Side-chain replacements in a minibinder against ribonuclease VapC

The target is ribonuclease VapC: MILADTSVWIDHFRQVDAELRTIIEHDRLLCHPAVVGELALGSLRDRERVITFLAAQRQAFVATHDEVMTMIDRHGIFSMGIGYTDAHLLASILLDRRAALWTKDKRLQAAAEKAGASLHKPAHPRN

The starting binder, the first template, has 83 residues: MSKLELLKELYKELFDAPNEVFKEIAEELQEEFPDDYEDFYEEYQNDPKVSEEEKEEFKENGHVGQVLLIRYLVKKYKKEEEQ

The two are predicted to dock like this:
């Protein structure tokens, strides 16, 4: 299963990502409610359709606030330039174990590596 | 070590997890809480706040099931300490 962050979705809405489309078609996509929330605050074309589509997808297991705080402290992933939503994605990956994180943010990639969270490596990164 | 203290330590280990730690946690839960799984399973399957999709996910993902069991046990043993 692949959990795509906000950056991946924003790029996909600008220009269709063939790998993300394949992930969706093969039922390998996980959506995180925090990512949907961030997209909902943005400027979406066809906003209702996009939000309805994402809400209908398989949802990631969501950590509690206390579990996120435990993860941050245990792995020392503070002061790395990631936000609270990013920390929630990492916690979901670590607790769900079926999922790998897809992000274009190098800081989130570094935090994932430090926490031992699986990262998805796209087959053809933006060539 | 109290049952609640053990559960708190197991919570921390969930975030350390390679797959080997998952097996160690499962073995410890079975040893220390041998009868609680069936009670938890019945409660989860009958909870009206849990969607049918979430119930199916619980059956298919043992790691998520383990997290949910630990959450359940923490609530149970906090209640018992308050009585």
């Amino acid at each position: 299963m692949i959990l795509a962050d906000t950056s991946v979705w924003i790029d996909h809405f600008r220009q269709v990502d063939a790998e993300l489309r394949t992930i969706i078609e093969h039922d390998r996509l996980l959506c995180h409610p925090a990512v949907v929330g961030e997209l909902a605050l943005g400027s979406l074309r066809d906003r209702e359709r996009v939000i309805t589509f994402l809400a209908a997808q398989r949802q990631a297991f969501v950590a509690t606030h206390d579990e996120v705080m435990t993860m941050i402290d245990r792995h020392g992933i503070f002061s790395m330039g990631i936000g609270y939503t990013d920390a929630h994605l990492l916690a979901s990956i670590l607790l769900d174990r079926r999922a790998a994180l897809w992000t274009k943010d190098k800081r989130l990639q570094a935090a994932a590596e430090k926490a031992g969270a699986s990262l998805h490596k796209p087959a053809h990164p933006r060539n | 070590m109290s049952k609640l203290e053990l559960l708190k330590e197991l919570y921390k280990e969930l975030f350390d997890a390679p797959n080997e730690v998952f097996k160690e946690i499962a073995e410890e839960l079975q040893e220390e809480f041998p009868d609680d799984y069936e009670d938890f399973y019945e409660e989860y399957q009958n909870d009206p706040k849990v969607s049918e999709e979430e119930k199916e996910e619980f059956k298919e993902n043992g790691h998520v099931g383990q997290v949910l069991l630990i959450r359940y046990l923490v609530k149970k043993y906090k209640k018992e300490e308050e009585q």

Nothing here is measured in a laboratory; every structure and every outcome is a computed prediction.

The E57D mutant is predicted to bind VapC about as well as the template. In binder helix 4, Glu57 forms a salt bridge with target Arg98, which the shorter aspartate hardly reaches. Binder Asn61 also loses its contacts, but binder Glu53 takes up a bridge to Arg98, which may compensate. The template is unchanged.

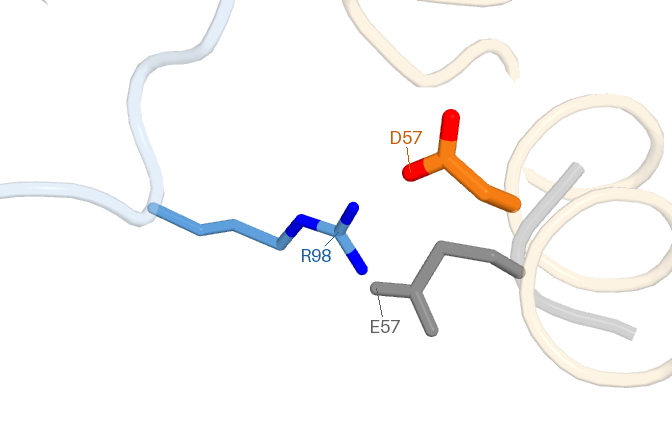
E57D beside target Arg98, with the old binder laid onto the new pose, the old side chain gray, the new one orange and the target blue. In every panel, a dashed line is a polar contact in that particular model; the text follows the consensus of the predictions, so the two can differ.

In the modelled complex, the E54D mutant binds more favorably than the template. Glu54, also in helix 4, has no lasting partner, whereas Asp54 pairs with target Arg98, and binder Glu53 gains a salt bridge to target Arg58. These charge pairs seem to outweigh the contacts lost by binder Lys12 and Asn61. This mutant becomes the template.

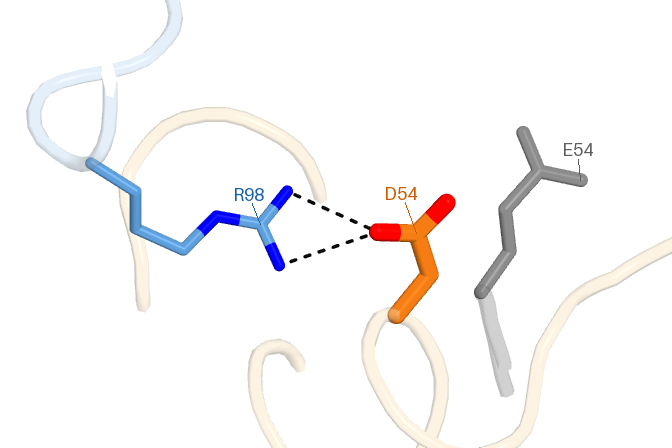
E54D and target Arg98, with the old binder superimposed on the new pose.

Y11R+K12A+E57D is predicted to favor complex formation by a wide margin. In binder helix 1, Arg11 lies against target Glu67 as tyrosine did, giving up a hydrogen bond but bringing a complementary charge. Ala12 keeps the backbone hydrogen bond to target Arg74 and now rests against that residue, perhaps because the lysine's positive charge is gone. Asp57 stays against target Arg98, while binder Leu14, Asp16 and Asn19 gain contacts around target Leu95 and Arg97. The credit cannot be assigned to one replacement, and all three enter the template.

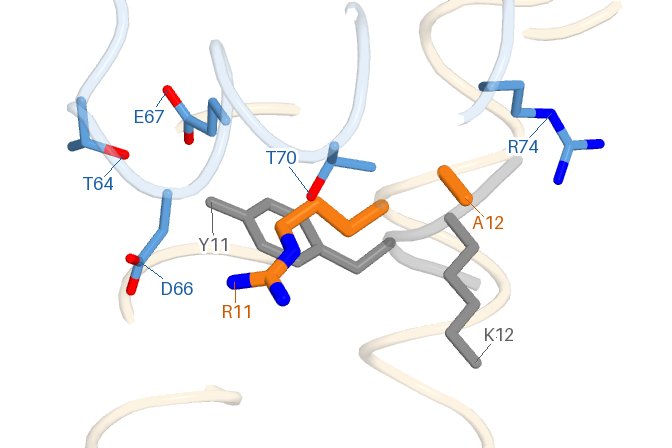
Y11R and K12A with target Thr64, Asp66, Glu67, Thr70 and Arg74.

Predicted binding of the L14W mutant falls far short of the template's. Like leucine, tryptophan at this helix 1 site touches target Leu95 and makes a backbone hydrogen bond to target Arg97. Binder Asp16 and Asn19, however, lose their contacts with Arg97, suggesting that the broad, rigid indole disturbs its surroundings. Leu14 stays.

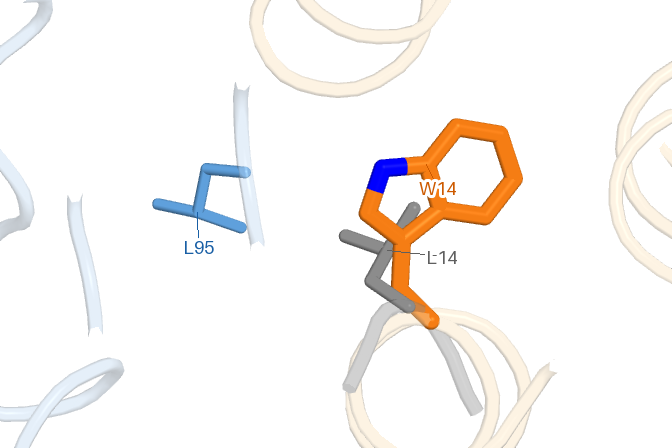
L14W beside target Leu95.

For E13D+L14Y+F15Y, the prediction is that binding is sharply down. In helix 1, Asp13 gains a salt bridge to target Arg74, but Tyr14 lacks leucine's contact with target Leu95. Tyr15 hydrogen-bonds to the backbone of target Glu67 and loses phenylalanine's contact with target Ala91. A hydroxyl in a largely nonpolar pocket may be costly, as may a ring at position 14, but these effects cannot be separated. None of the replacements is kept.

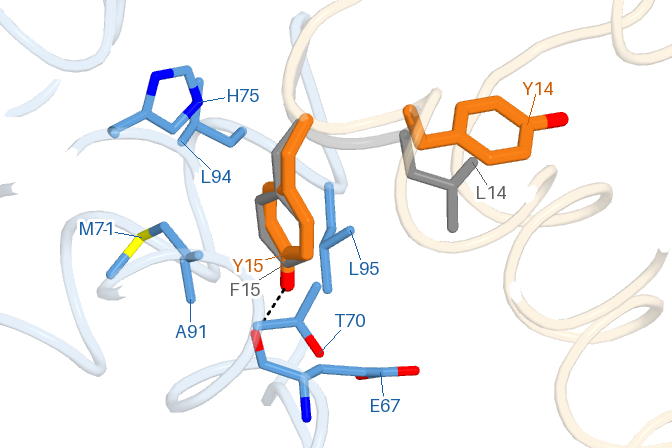
F15Y and L14Y with target Glu67, Thr70, Met71, His75, Ala91, Leu94 and Leu95.

Incorporating F22I is expected to reduce affinity. From binder helix 2, Phe22 reaches target Leu95 and Arg97, whereas the shorter, branched isoleucine makes no persistent contact. Binder Leu14, Asp16 and Asn19 also lose contacts with that patch, although others form nearby. The ring probably both covers the target and supports its neighbors, and the template retains it.

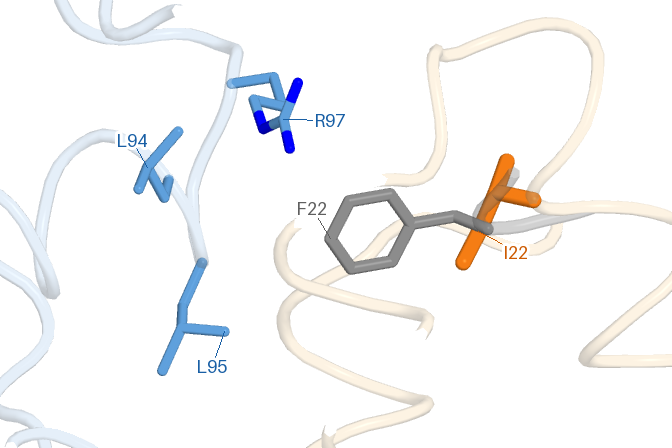
F22I with target Leu94, Leu95 and Arg97.

The H63G mutant is predicted to bind more avidly than the template. His63, in the loop before binder helix 5, leans on target Asp96 and Arg97, while glycine only grazes target Leu95. With the imidazole gone, binder Asn19 hydrogen-bonds to Arg97, and binder Asp57 forms a salt bridge with target Arg98 despite approaching the like-charged Asp96. Extra room or backbone freedom may let these polar pairs settle. H63G is carried into the template.

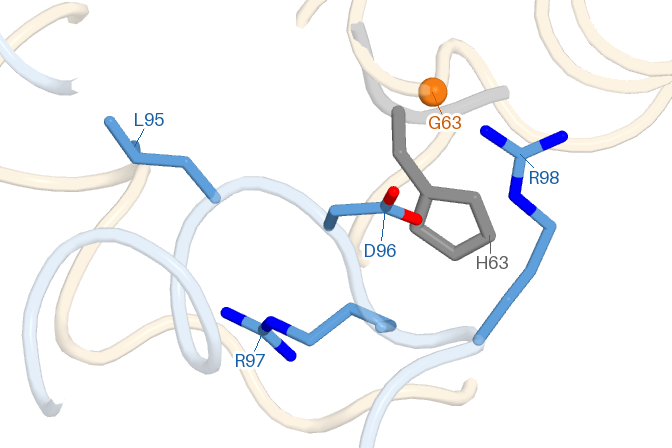
H63G with target Leu95, Asp96, Arg97 and Arg98.

In the computed complex, the L14R mutant binds about as favorably as the template. Arginine exchanges leucine's nonpolar contact with target Leu95 for a hydrogen bond to its backbone. Binder Ala17 and Asn19 lose hydrogen bonds to target Arg97, while binder Arg11 and Lys78 gain polar contacts with target Thr70 and Asp66, respectively. A flexible chain is apparently easier to accommodate here than tryptophan. The template keeps leucine.

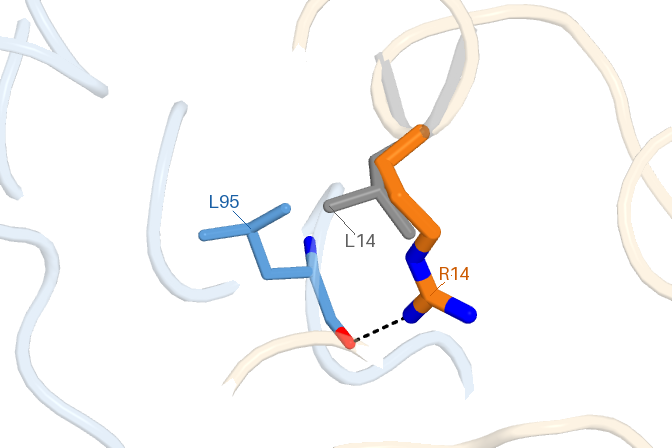
L14R beside target Leu95.

F15W is expected to leave complex formation essentially unaffected. Binder Phe15 sits among target Glu67, Thr70, Met71, Ala91, Leu94 and Leu95. Tryptophan fills the same pocket, trading Thr70 for target Arg74, with which binder Glu9 and Ala12 lose contact. The pocket seems to accept a larger aromatic group without rewarding it, and Phe15 remains.

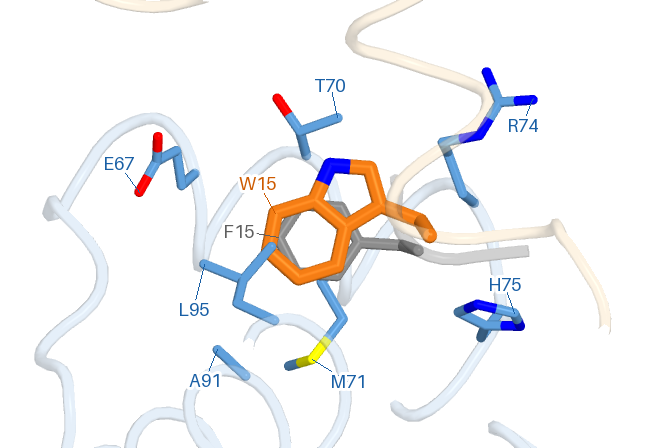
F15W among target Glu67, Thr70, Met71, Arg74, His75, Ala91 and Leu95.

In predicted binding, the R11Y+A17R+D36E mutant greatly underperforms the template. Tyr11 regains its hydrogen bond to target Glu67, and position 36, in helix 3, has no stable target contact with either acid. In the loop after helix 1, Arg17 reaches target Ile93, Leu94 and Gly116, but forfeits alanine's backbone hydrogen bond to target Arg97 and puts a positive charge beside it. Repulsion is a plausible cause, though the loss of Arg11 may also matter. The mutant is set aside.

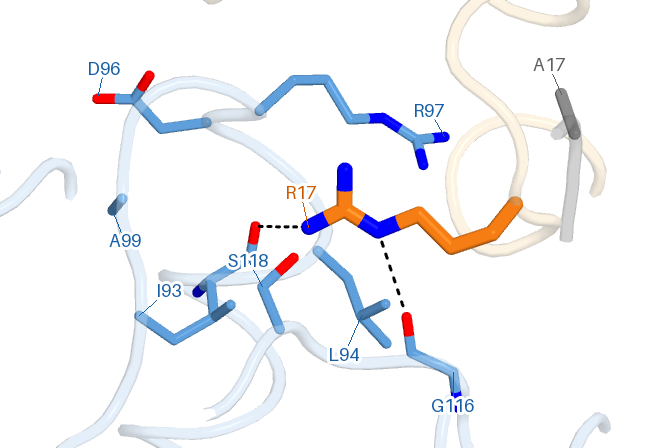
A17R with target Ile93, Leu94, Asp96, Arg97, Ala99, Gly116 and Ser118, the old binder superimposed on the new pose.

The computed call for V64F is that binding is down steeply. Val64, in binder helix 5, fits against target Phe61 and Asp96. Phenylalanine keeps both and adds target Leu95, and new salt bridges appear nearby. Yet binder Leu14 and Ala17 lose their backbone hydrogen bonds to target Arg97, as does binder Glu53 to target Arg98. The ring may push this target loop out of register. Val64 is retained.

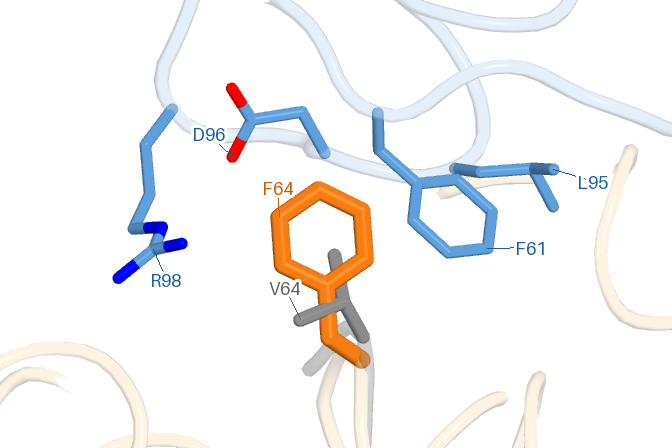
V64F with target Phe61, Leu95, Asp96 and Arg98.

Incorporating D16W+D57Y+V64L is predicted to reduce affinity greatly. Trp16 in helix 1 and Tyr57 in helix 4 still lie against target Arg74 and Arg98, respectively, and both gain hydrogen bonds involving target Arg97, but the aspartates' salt bridges are gone. Leu64 touches the same residues as valine. Lost charge pairing is a reasonable explanation, although added bulk could contribute. The template stands.

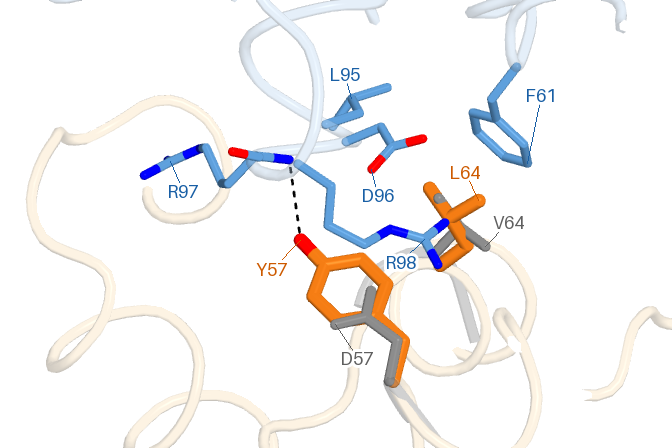
V64L and D57Y with target Phe61, Leu95, Asp96, Arg97 and Arg98.

The N19Y mutant is expected to bind about as tightly as the template. In the loop before binder helix 2, Asn19 hydrogen-bonds to target Arg97, whereas tyrosine lies against it. Aromatic rings associate readily with arginine, so one interaction may substitute for the other. The replacement is not adopted.

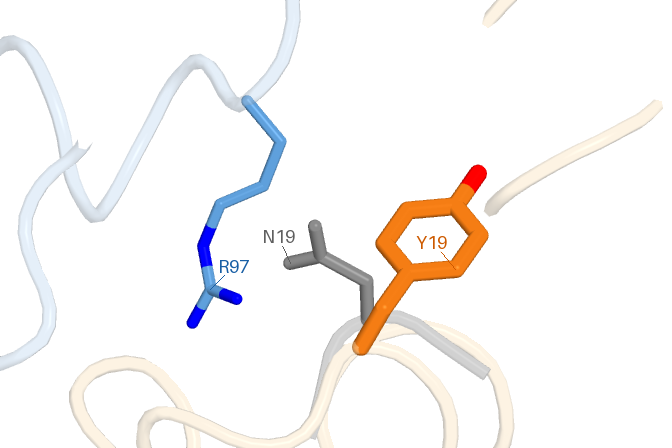
N19Y beside target Arg97.

In the modelled complex, the R11E+L14I+D16R mutant binds far less favorably than the template. Two charges in helix 1 are reversed: Glu11 now faces target Glu67, and Arg16 faces target Arg74, formerly its salt-bridge partner. Ile14 loses leucine's contact with target Leu95, and binder Glu9 and Ala12 let go of Arg74. Repulsion probably contributes, but no replacement is isolated, and none is carried forward.

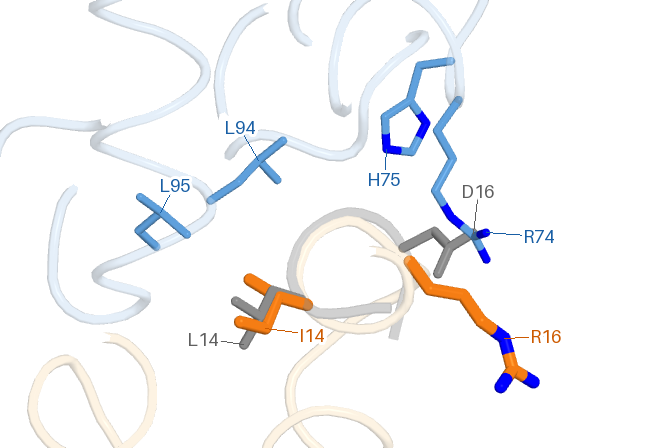
L14I and D16R with target Arg74, His75, Leu94 and Leu95.

D16R+A17E+L68M is predicted to disfavor complex formation strongly. Arg16 again turns a salt bridge with target Arg74 into a meeting of like charges. Glu17 loses the backbone hydrogen bond to target Arg97 and only brushes target Gly116, while Met68, in helix 5, keeps leucine's contact with target Phe61. The contacts point toward positions 16 and 17 without distinguishing between them. The template is kept.

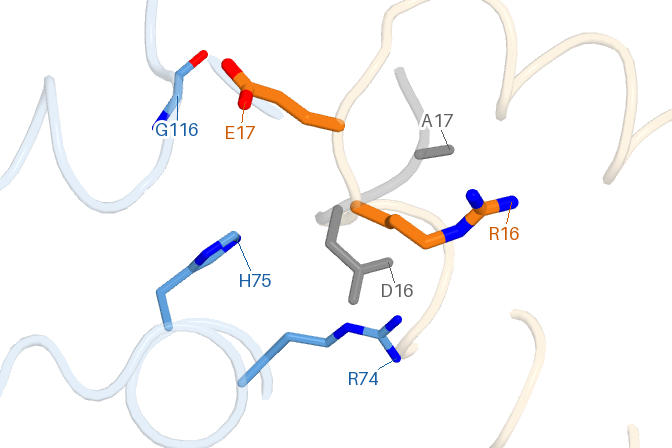
D16R and A17E with target Arg74, His75 and Gly116.

Predicted binding of the E53D mutant parallels that of the template. Either acid at this helix 4 position makes a backbone hydrogen bond to target Arg98, an interaction that presumably depends little on side-chain length. Glu53 stays.

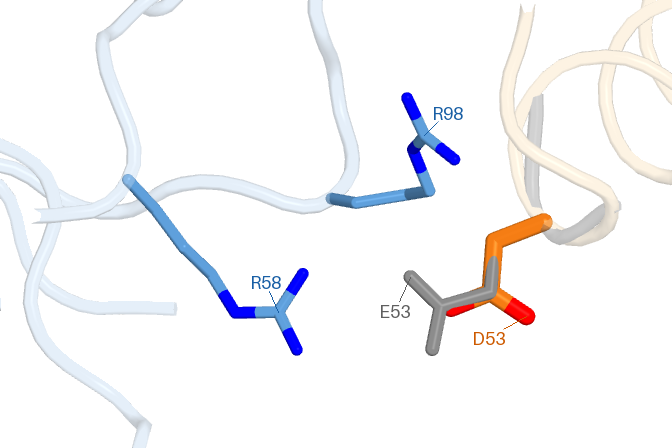
E53D with target Arg58 and Arg98.

The best design overall is Y11R+K12A+E54D+E57D+H63G, predicted to bind far better than the starting binder and with a confidently modelled interface: MSKLELLKELRAELFDAPNEVFKEIAEELQEEFPDDYEDFYEEYQNDPKVSEEDKEDFKENGGVGQVLLIRYLVKKYKKEEEQ

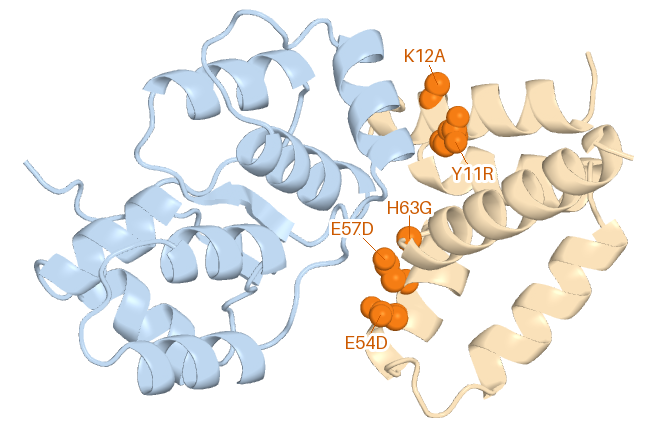
The whole final complex, with the target pale blue, the binder pale orange and the side chains that differ from the start as orange spheres.

The predictions favor a binder with a closely fitted nonpolar center. An aromatic residue at binder position 15, phenylalanine or tryptophan, occupies the pocket around target Met71, Ala91, Leu94 and Leu95. Binder Val64, Val67 and Leu68 cover target Phe61, and binder Phe22 lies against target Arg97. Binder position 14 accepts leucine or flexible arginine, position 19 accepts asparagine or tyrosine, and position 63 does better with glycine than with histidine.

Around this center, the favored design complements the target's charges. Binder Glu9 and Asp16 pair with target Arg74, with the small Ala12 between them; binder Asp54 and Asp57 pair with target Arg98; and binder Arg11 and Arg71 meet target Glu67. Backbone hydrogen bonds link binder Leu14 and Ala17 to target Arg97.

The clearest things to avoid in the binder are tryptophan at 14, phenylalanine at 64 and isoleucine at 22. Charge reversals at 11 and 16, long charged residues at 17 and tyrosine at 14 or 15 are also suspect, though they appear only in combined mutants. Against this target, the predictions tend to reward side chains that leave neighboring interactions intact over those that simply touch more surface.